Improving a nanobody against a ubiquitin-like domain

The target was a ubiquitin-like domain-containing protein from Eubacteriales, and the sequence used may represent just one domain of it.

Target sequence: MIQVWVPGLGREFEFVLPDSMRIHQLVKLMAKILMEEYPESNAQSQELRLVEKQTLLALHPRNTVAESGMADGKEYMLM

The binder was a 119-residue nanobody (VHH), with the starting sequence: EVQLVESGGGLVQPGGSLRLSCAASGRTSSILVVGWFRQAPGQEREFVALIMWRSGATDYSDSAKGRFTISRDNAKNTVYLQMNSLKPEDTGVYFCAALVDSDSQDPYWGQGTQVTVSS

The predicted pose of the binder on its target:
Amino acid sequence: MIQVWVPGLGREFEFVLPDSMRIHQLVKLMAKILMEEYPESNAQSQELRLVEKQTLLALHPRNTVAESGMADGKEYMLM
Amino acid sequence: EVQLVESGGGLVQPGGSLRLSCAASGRTSSILVVGWFRQAPGQEREFVALIMWRSGATDYSDSAKGRFTISRDNAKNTVYLQMNSLKPEDTGVYFCAALVDSDSQDPYWGQGTQVTVSS
Repeated sequence: MIQVWVPGLGREFEFVLPDSMRIHQLVKLMAKILMEEYPESNAQSQELRLVEKQTLLALHPRNTVAESGMADGKEYMLM
Repeated sequence: EVQLVESGGGLVQPGGSLRLSCAASGRTSSILVVGWFRQAPGQEREFVALIMWRSGATDYSDSAKGRFTISRDNAKNTVYLQMNSLKPEDTGVYFCAALVDSDSQDPYWGQGTQVTVSS
């Protein structure tokens, strides 16, 4: 289970992700969910990135969840 | 590119306070987020606090909550870490880091400032 903080909304979300999903797919999924629940966010019109909080490393869009080292106990920001 | 310089470290007794500064220069308009991290000898560097450059939103580690405050002076490209109720376990080198709007995954790091909490 992966926790993602969205600083623009002040909200935290939890996801269960397949290891083979690529980061750009994950970002698009998150943006779609945000637009459906928070239409005022304009999330799908923004260039969003996932960033690991503990390192400030931005996850590369073409890497998979596995290749990015995403794991329980690490925290992420969608920004 | 962005350059970061930390200052404000020093020796302080338990229960004391220090304010650290992180002065940013260069392409500061590209900064997305600034964080403070610390590293004690023989330990991995750990997250302390962060602040979003534009919105000012903040987050803290469990060990920092309630004792530390991160802030930014918008007129100066400087981020502060106010540290209160300091404990010996807060001892370490404190670094600031800035993630910028670029294709790079890596943040820019400062060189660090030593904080020593000792009776």

The site on the target combined strand residues Trp5, Arg49, Val51, Met77 and Met79 with loop residues Pro7, Gly8 and the stretch from Lys53 to His60. The nanobody met it with its framework and all three binding loops, CDR1 to CDR3. Numbering runs sequentially along each chain and follows no antibody scheme.

No affinities or structures were measured; every contact and outcome here is a computed prediction. All mutations were in the binder, and each variant was built on and compared with the parent, meaning the best design up to that point.

Variant 1. Met52Trp replaced a CDR2 residue that lay against the target's Trp5, Pro7, Met77 and Met79. Under this mutation, the predicted interface became weaker. Tryptophan reached the same partners and the binder's Leu99 gained contacts, but binder residues Val33, Phe37 and Leu50 lost touch with the target's Leu56, Thr55 and Trp5, respectively. The bulky ring may have disturbed the surrounding fit.

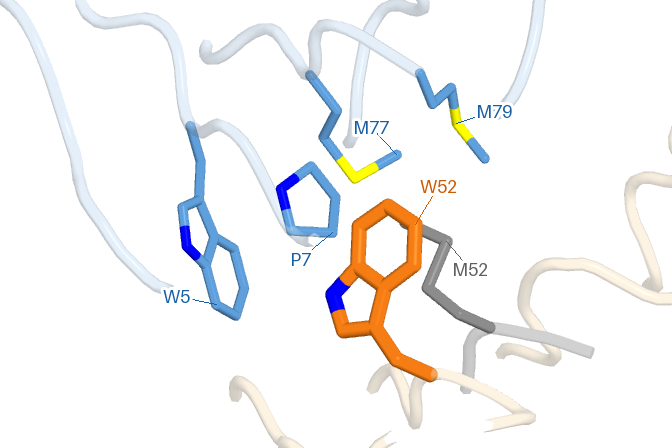
Met52Trp beside the target's Trp5, Pro7, Met77 and Met79, with the old side chain gray, the new one orange and target residues blue. Each close-up shows one of several predicted models, with close polar atoms joined by dashes; some don't hold up in repeat predictions, and the text doesn't count them.

Variant 2. Met52Ile + Gln105Leu paired the same CDR2 position with one in CDR3, where glutamine had hydrogen-bonded to the backbone of the target's Ala58 and rested against Ala58 and His60. Predicted affinity increased, and this variant became the parent. Ile52 retained Trp5 and Pro7 but left both methionines. Leu105 gave up the side-chain hydrogen bond while keeping the packing and a backbone-to-backbone bond with Ala58. The binder's Asp101 also gained a salt bridge to the target's Arg49. Burying nonpolar side chains may have helped, though neither mutation could be credited alone.

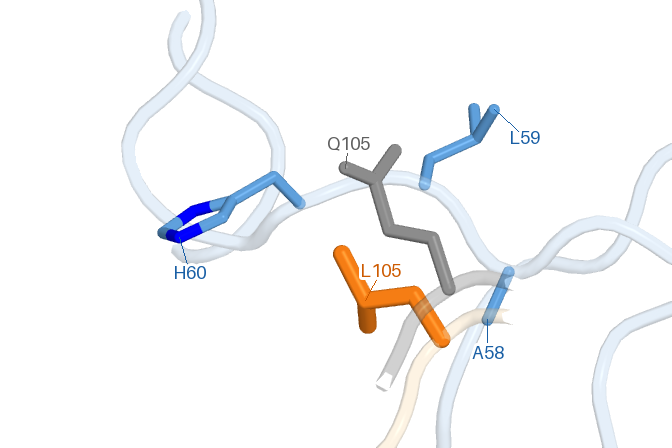
Gln105Leu with the target's Ala58, Leu59 and His60.

Variant 3. Leu32Gln + Leu105Thr made two leucines polar: one in CDR1, against the target's Arg49 and Met79, and the other against Ala58 and His60. The variant was predicted to bind about as well as the parent, which was retained. Gln32 traded its packing for a hydrogen bond to Arg49, and Thr105 held Ala58 but lost His60. The binder's Asp101 lost its salt bridge while Ile52 reached the target's Met79, so gains and losses may have balanced.

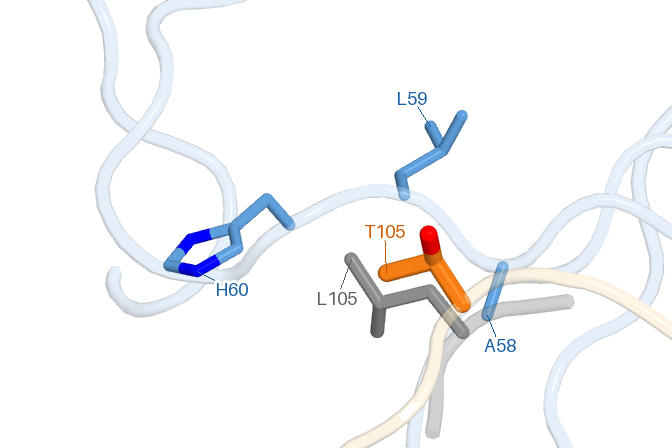
Leu105Thr with the target's Ala58, Leu59 and His60.

Variant 4. Asp59Ser removed a CDR2 charge that formed a salt bridge with the target's Lys53. In the model, the mutation seemed inconsequential for binding. Serine hydrogen-bonded to Lys53 and touched the target's Trp5, which suggested that a neutral polar group could stand in for the acid. Charge pairs often contribute little net energy, because both partners must give up favorable contact with water.

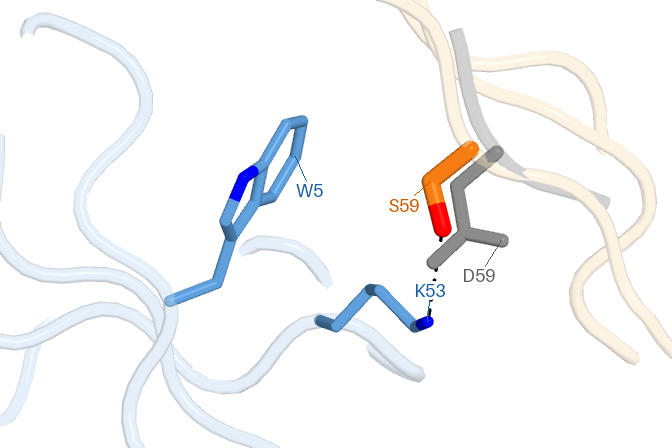
Asp59Ser with the target's Trp5 and Lys53.

Variant 5. Thr58Val exchanged a hydroxyl for a methyl group at a CDR2 residue that only grazed the target's Trp5. The computed verdict on binding was neutral. Valine, nearly identical in shape, stayed just as peripheral, so the target probably had little opportunity to distinguish the two.

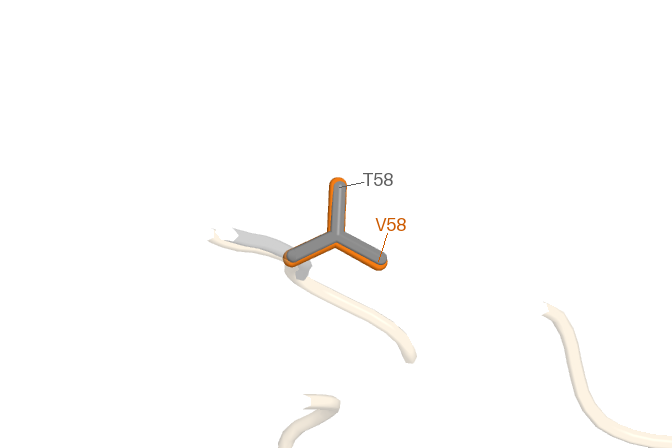
Thr58Val, with no target residue near enough to be drawn.

Variant 6. Asp106Glu lengthened an acidic CDR3 side chain that sat against the target's Leu57. Predicted binding improved, and the mutation was carried forward. Glutamate kept the same partner, while the backbone of the binder's Ser102 lost a hydrogen bond to the target's Arg49. These contacts did not explain the gain, although the extra methylene might have fitted the leucine more comfortably.

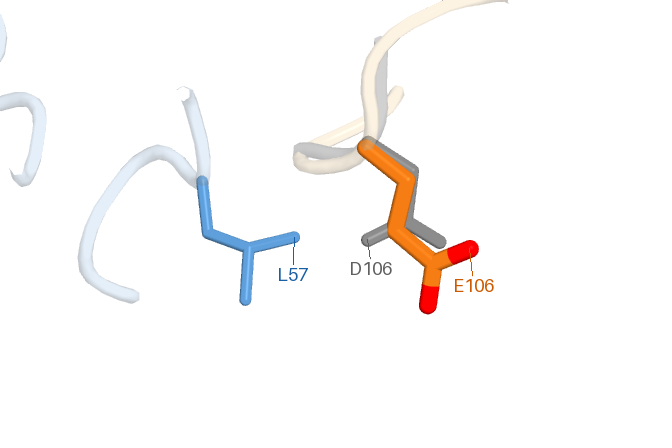
Asp106Glu beside the target's Leu57.

Variant 7. Ile52Leu moved the branch point of the side chain resting on the target's Trp5 and Pro7. The modelled interface weakened. Leucine touched both residues and is similarly hydrophobic, so the contacts offered no explanation. Isoleucine branches closer to the backbone, and that more restricted shape may have suited this spot.

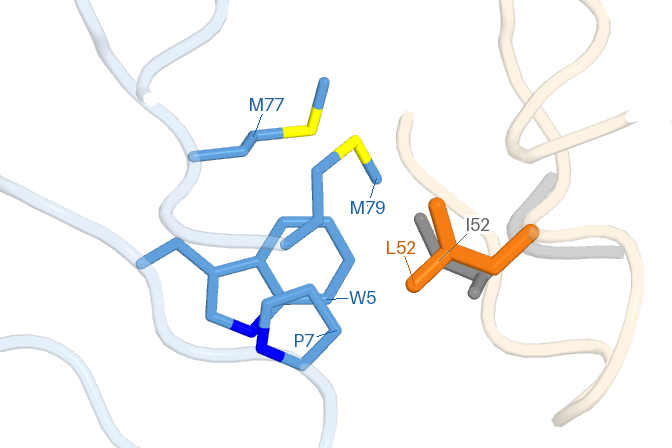
Ile52Leu with the target's Trp5, Pro7, Met77 and Met79.

Variant 8. Ile52Asn put a polar amide in place of the same isoleucine on the target's Trp5 and Pro7. Relative to the parent, expected affinity decreased. Asparagine kept Pro7 but lost Trp5. Farther away, the binder's Leu32 and Asp101 let go of the target's Arg49, while Ser102 regained its bond there. An amide was probably a poor match for this largely nonpolar patch.

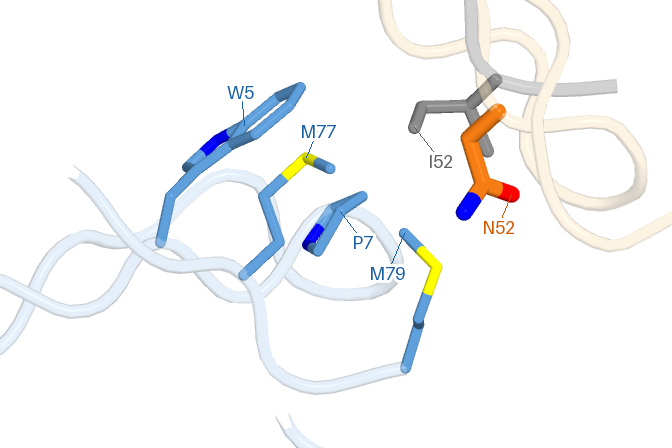
Ile52Asn with the target's Trp5, Pro7, Met77 and Met79.

Variant 9. Asp59Glu + Leu105Lys extended the acid paired with the target's Lys53 and placed a positive charge where leucine contacted Ala58 and His60. This variant was predicted to bind far worse. Glu59 preserved the salt bridge and added contact with the target's Trp5, whereas Lys105 kept Ala58 but lost His60. That loss alone was an unlikely explanation, since variant 3 had tolerated it. The new charge may have been costly to accommodate, but the longer acid could also have contributed.

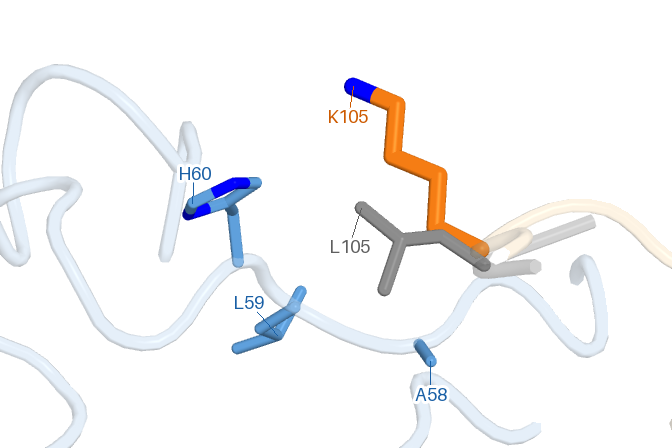
Leu105Lys with the target's Ala58, Leu59 and His60.

Variant 10. Val100Thr introduced a hydroxyl at a CDR3 position that made only glancing contact with the target's Arg49. The mutation appeared to make little difference to predicted binding. The backbones of binder residues 100, 102 and 104 formed hydrogen bonds to Arg49, while Leu32 and Asp101 lost their contacts with it. The arginine seemed able to switch between roughly equivalent sets of partners.

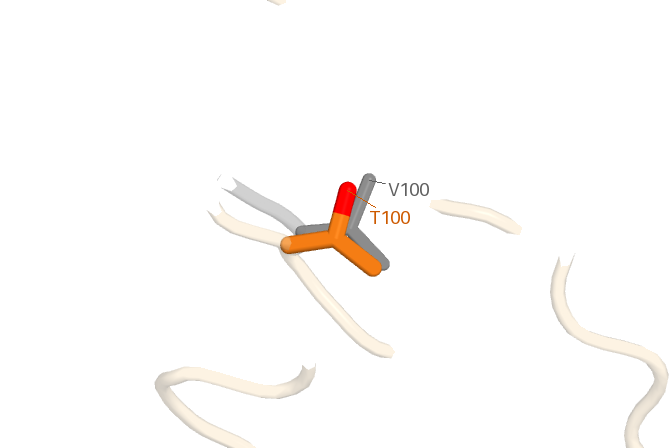
Val100Thr, with no target residue close enough to appear.

Variant 11. Gly35Leu added a sizeable side chain at the end of CDR1, where glycine lay just within reach of the target's Leu56. The predicted verdict was strongly unfavorable. The complex could no longer be modelled with confidence, so no new contacts could be assigned. Glycine's lack of a side chain may have left room needed by Leu56 or by neighboring binder residues.

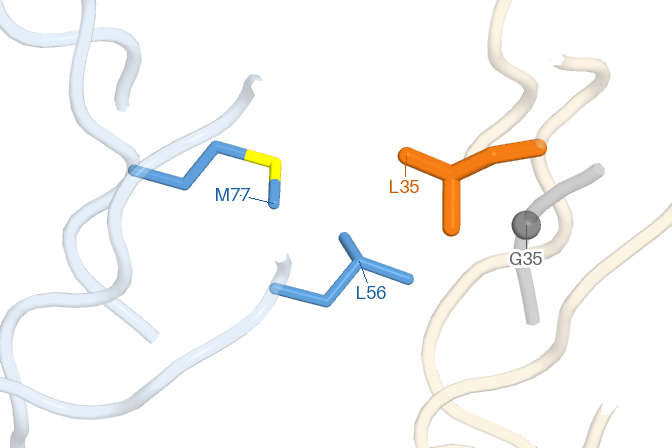
Gly35Leu with the target's Leu56 and Met77.

Variant 12. Val33Leu + Leu99Gly enlarged a CDR1 residue touching the target's Leu56 and Met79 and removed a CDR3 side chain touching Val51. Computed binding deteriorated. Leu33 additionally reached the target's Met77, but Gly99 lost Val51, and the binder's framework residues Phe37 and Phe47 lost Thr55 and Gln54, respectively. Crowding at position 33, or a cavity and extra flexibility at position 99, could have been responsible.

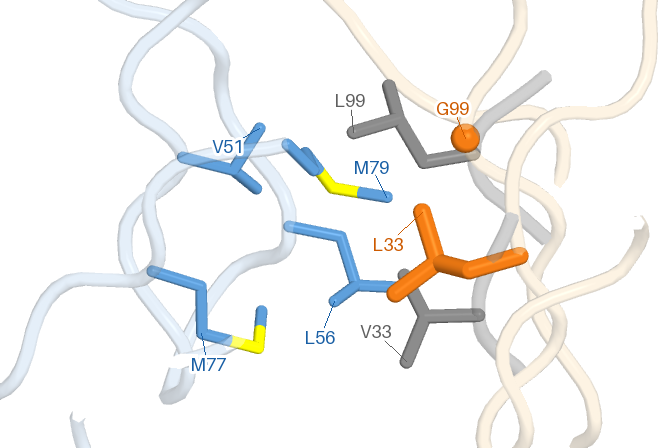
Val33Leu + Leu99Gly with the target's Val51, Leu56, Met77 and Met79.

Variant 13. Ala57Gln gave a longer, polar side chain to a CDR2 residue lying against the target's Trp5. The predicted interface became stronger, and this variant took over as the parent. Glutamine stayed on Trp5 and reached the backbone of the target's Gly8 with a hydrogen bond. It probably helped by adding a polar contact without sacrificing the existing packing.

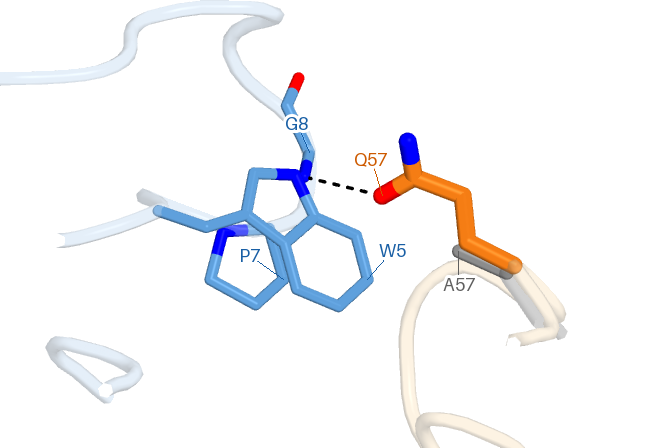
Ala57Gln with the target's Trp5, Pro7 and Gly8.

Variant 14. Leu99Lys + Ser102Thr changed two CDR3 residues, the first in contact with the target's Val51 and the second only brushing Arg49. Predicted affinity was maintained, and the parent stayed. Thr102 remained marginal, while Lys99 lost Val51 and brought its positive charge near Arg49. The contacts did not explain this tolerance, but it suggested that the Val51 contact was not essential.

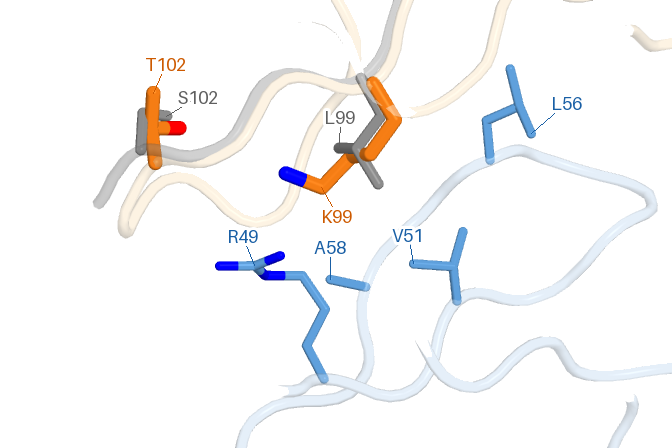
Leu99Lys + Ser102Thr with the target's Arg49, Val51, Leu56 and Ala58.

Variant 15. Val33Ile + Gly35Pro altered the CDR1 valine that touched the target's Leu56 and Met79, along with the glycine at the fringe of Leu56. The variant was expected to bind much worse. The nanobody shifted on the target: Pro35 met Leu56, Ile33 traded Leu56 for Met77, and framework contacts with Gln54 and Thr55 disappeared. Together with variant 11, this suggested little room at position 35, although proline's backbone constraints or the larger Ile33 might also have mattered.

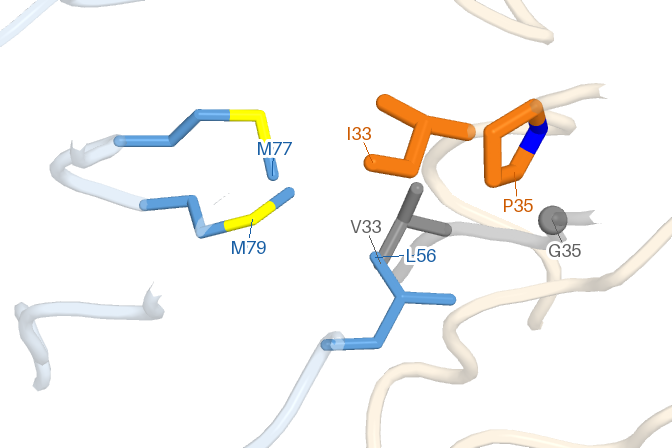
Val33Ile + Gly35Pro with the target's Leu56, Met77 and Met79.

Variant 16. Leu32Lys + Asp101Ile replaced the leucine on the target's Arg49 and Met79 and the CDR3 acid paired with Arg49. The combination seemed unfavorable to modelled binding. Lys32 touched Met79 and hydrogen-bonded to its backbone, but Ile101 found no lasting partner. The salt bridge had also vanished in neutral variants, so its loss alone was a weak explanation. Adding a positive charge while removing a negative one near the arginine may have mattered more.

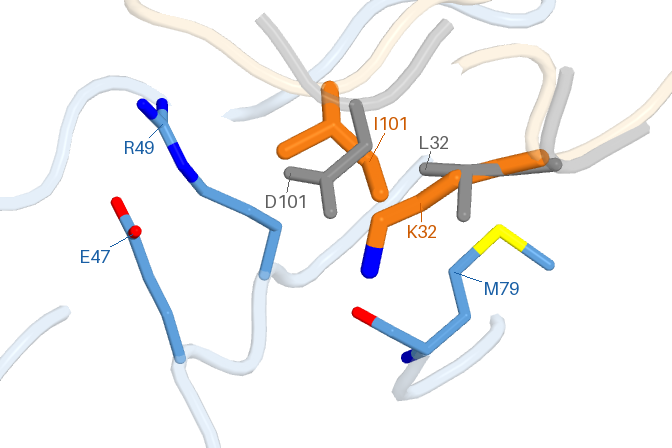
Leu32Lys + Asp101Ile with the target's Glu47, Arg49 and Met79.

Variant 17. Ser55Tyr + Leu105Val enlarged a CDR2 residue with no consistent target contact and shortened the leucine against the target's Ala58 and His60. The computed binding verdict was unfavorable. Tyr55 reached the target's Pro7 and Gly8, Val105 kept the leucine's partners, and Arg49 exchanged the binder's Leu32 and Asp101 for backbone hydrogen bonds. No clear cause emerged, and touching more of the target had not been enough to improve the prediction.

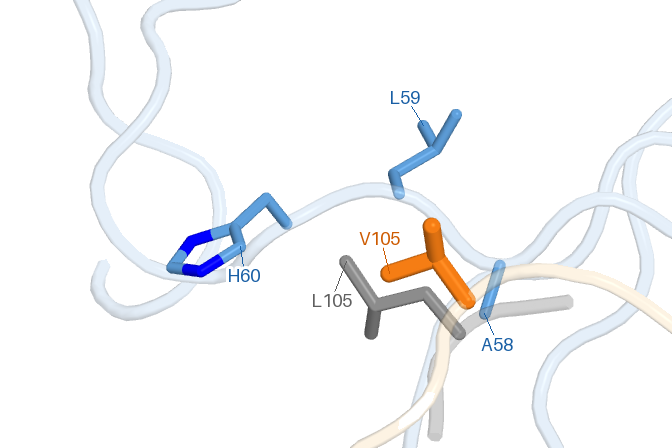
Leu105Val with the target's Ala58, Leu59 and His60.

Variant 18. Leu50Gly removed a CDR2 side chain that contacted the target's Trp5, Lys53 and Met77. Predicted binding deteriorated sharply. Glycine made no stable contact with the target, and the binder's Gln57 also lost its hydrogen bond to Gly8. The leucine had probably both filled a hydrophobic space and helped to position the rest of CDR2.

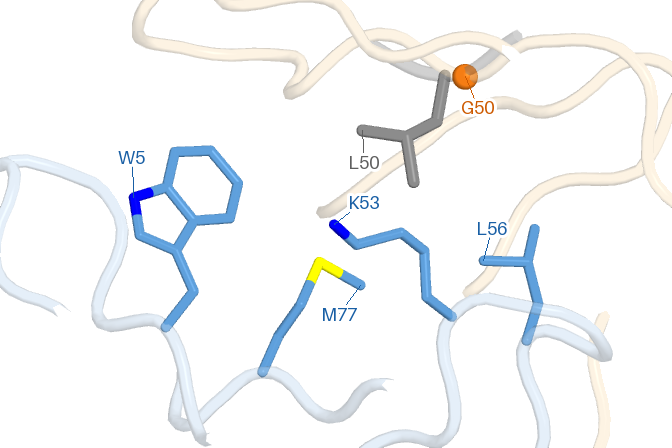
Leu50Gly with the target's Trp5, Lys53, Leu56 and Met77.

Variant 19. Ile52Val + Pro107Phe trimmed the side chain on the target's Trp5 and Pro7 and replaced a CDR3 proline lying against Leu56. The predicted interface became far weaker, and no reliable binding arrangement was found. Valine may have underfilled its site, or phenylalanine may have crowded Leu56 and loosened a loop that proline had constrained. The two effects could not be separated.

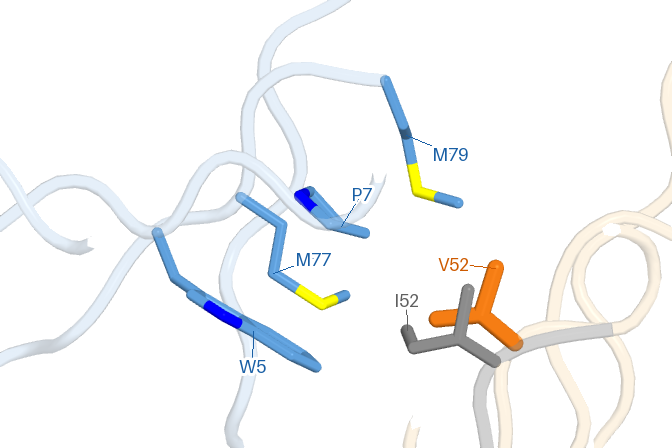
Ile52Val with the target's Trp5, Pro7, Met77 and Met79.

The best design overall was variant 13, which carried Met52Ile + Ala57Gln + Gln105Leu + Asp106Glu. It was predicted to bind far better than the starting nanobody, with a confidently modelled interface.

Final sequence: EVQLVESGGGLVQPGGSLRLSCAASGRTSSILVVGWFRQAPGQEREFVALIIWRSGQTDYSDSAKGRFTISRDNAKNTVYLQMNSLKPEDTGVYFCAALVDSDSLEPYWGQGTQVTVSS

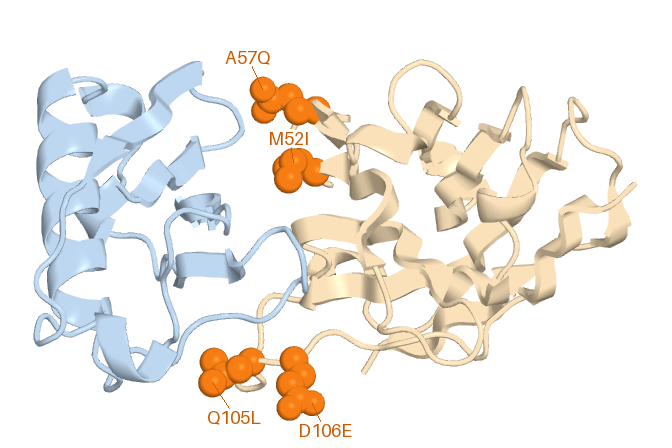
The whole final complex, with the target pale blue, the binder pale orange and side chains that differ from the start as orange spheres.

For this target, the predictions favored closely fitted hydrophobic side chains with polar contacts alongside. In CDR2, that meant keeping Leu50 against the target's Trp5, Lys53 and Met77, and using isoleucine at position 52 against Trp5 and Pro7. Glutamine was preferred to alanine at position 57, where it could reach the target's Gly8 backbone. The target's Leu56 was surrounded by the binder's Val33, Phe37 and Pro107, with glycine favored at neighboring position 35. In CDR3, the best design placed Leu105 against the target's Ala58 and His60, keeping the backbone bond to Ala58, and glutamate outperformed aspartate at position 106 beside Leu57.

The predictions were more permissive at binder positions 58 and 100, and the salt bridges to the target's Lys53 and Arg49 appeared replaceable by hydrogen bonds. They argued against stripping the side chain from position 50, filling position 35, or using tryptophan, leucine or asparagine at position 52. Larger residues at 33 or 107 and lysine at 32 or 105 also warranted caution, although each had been tried only alongside another mutation.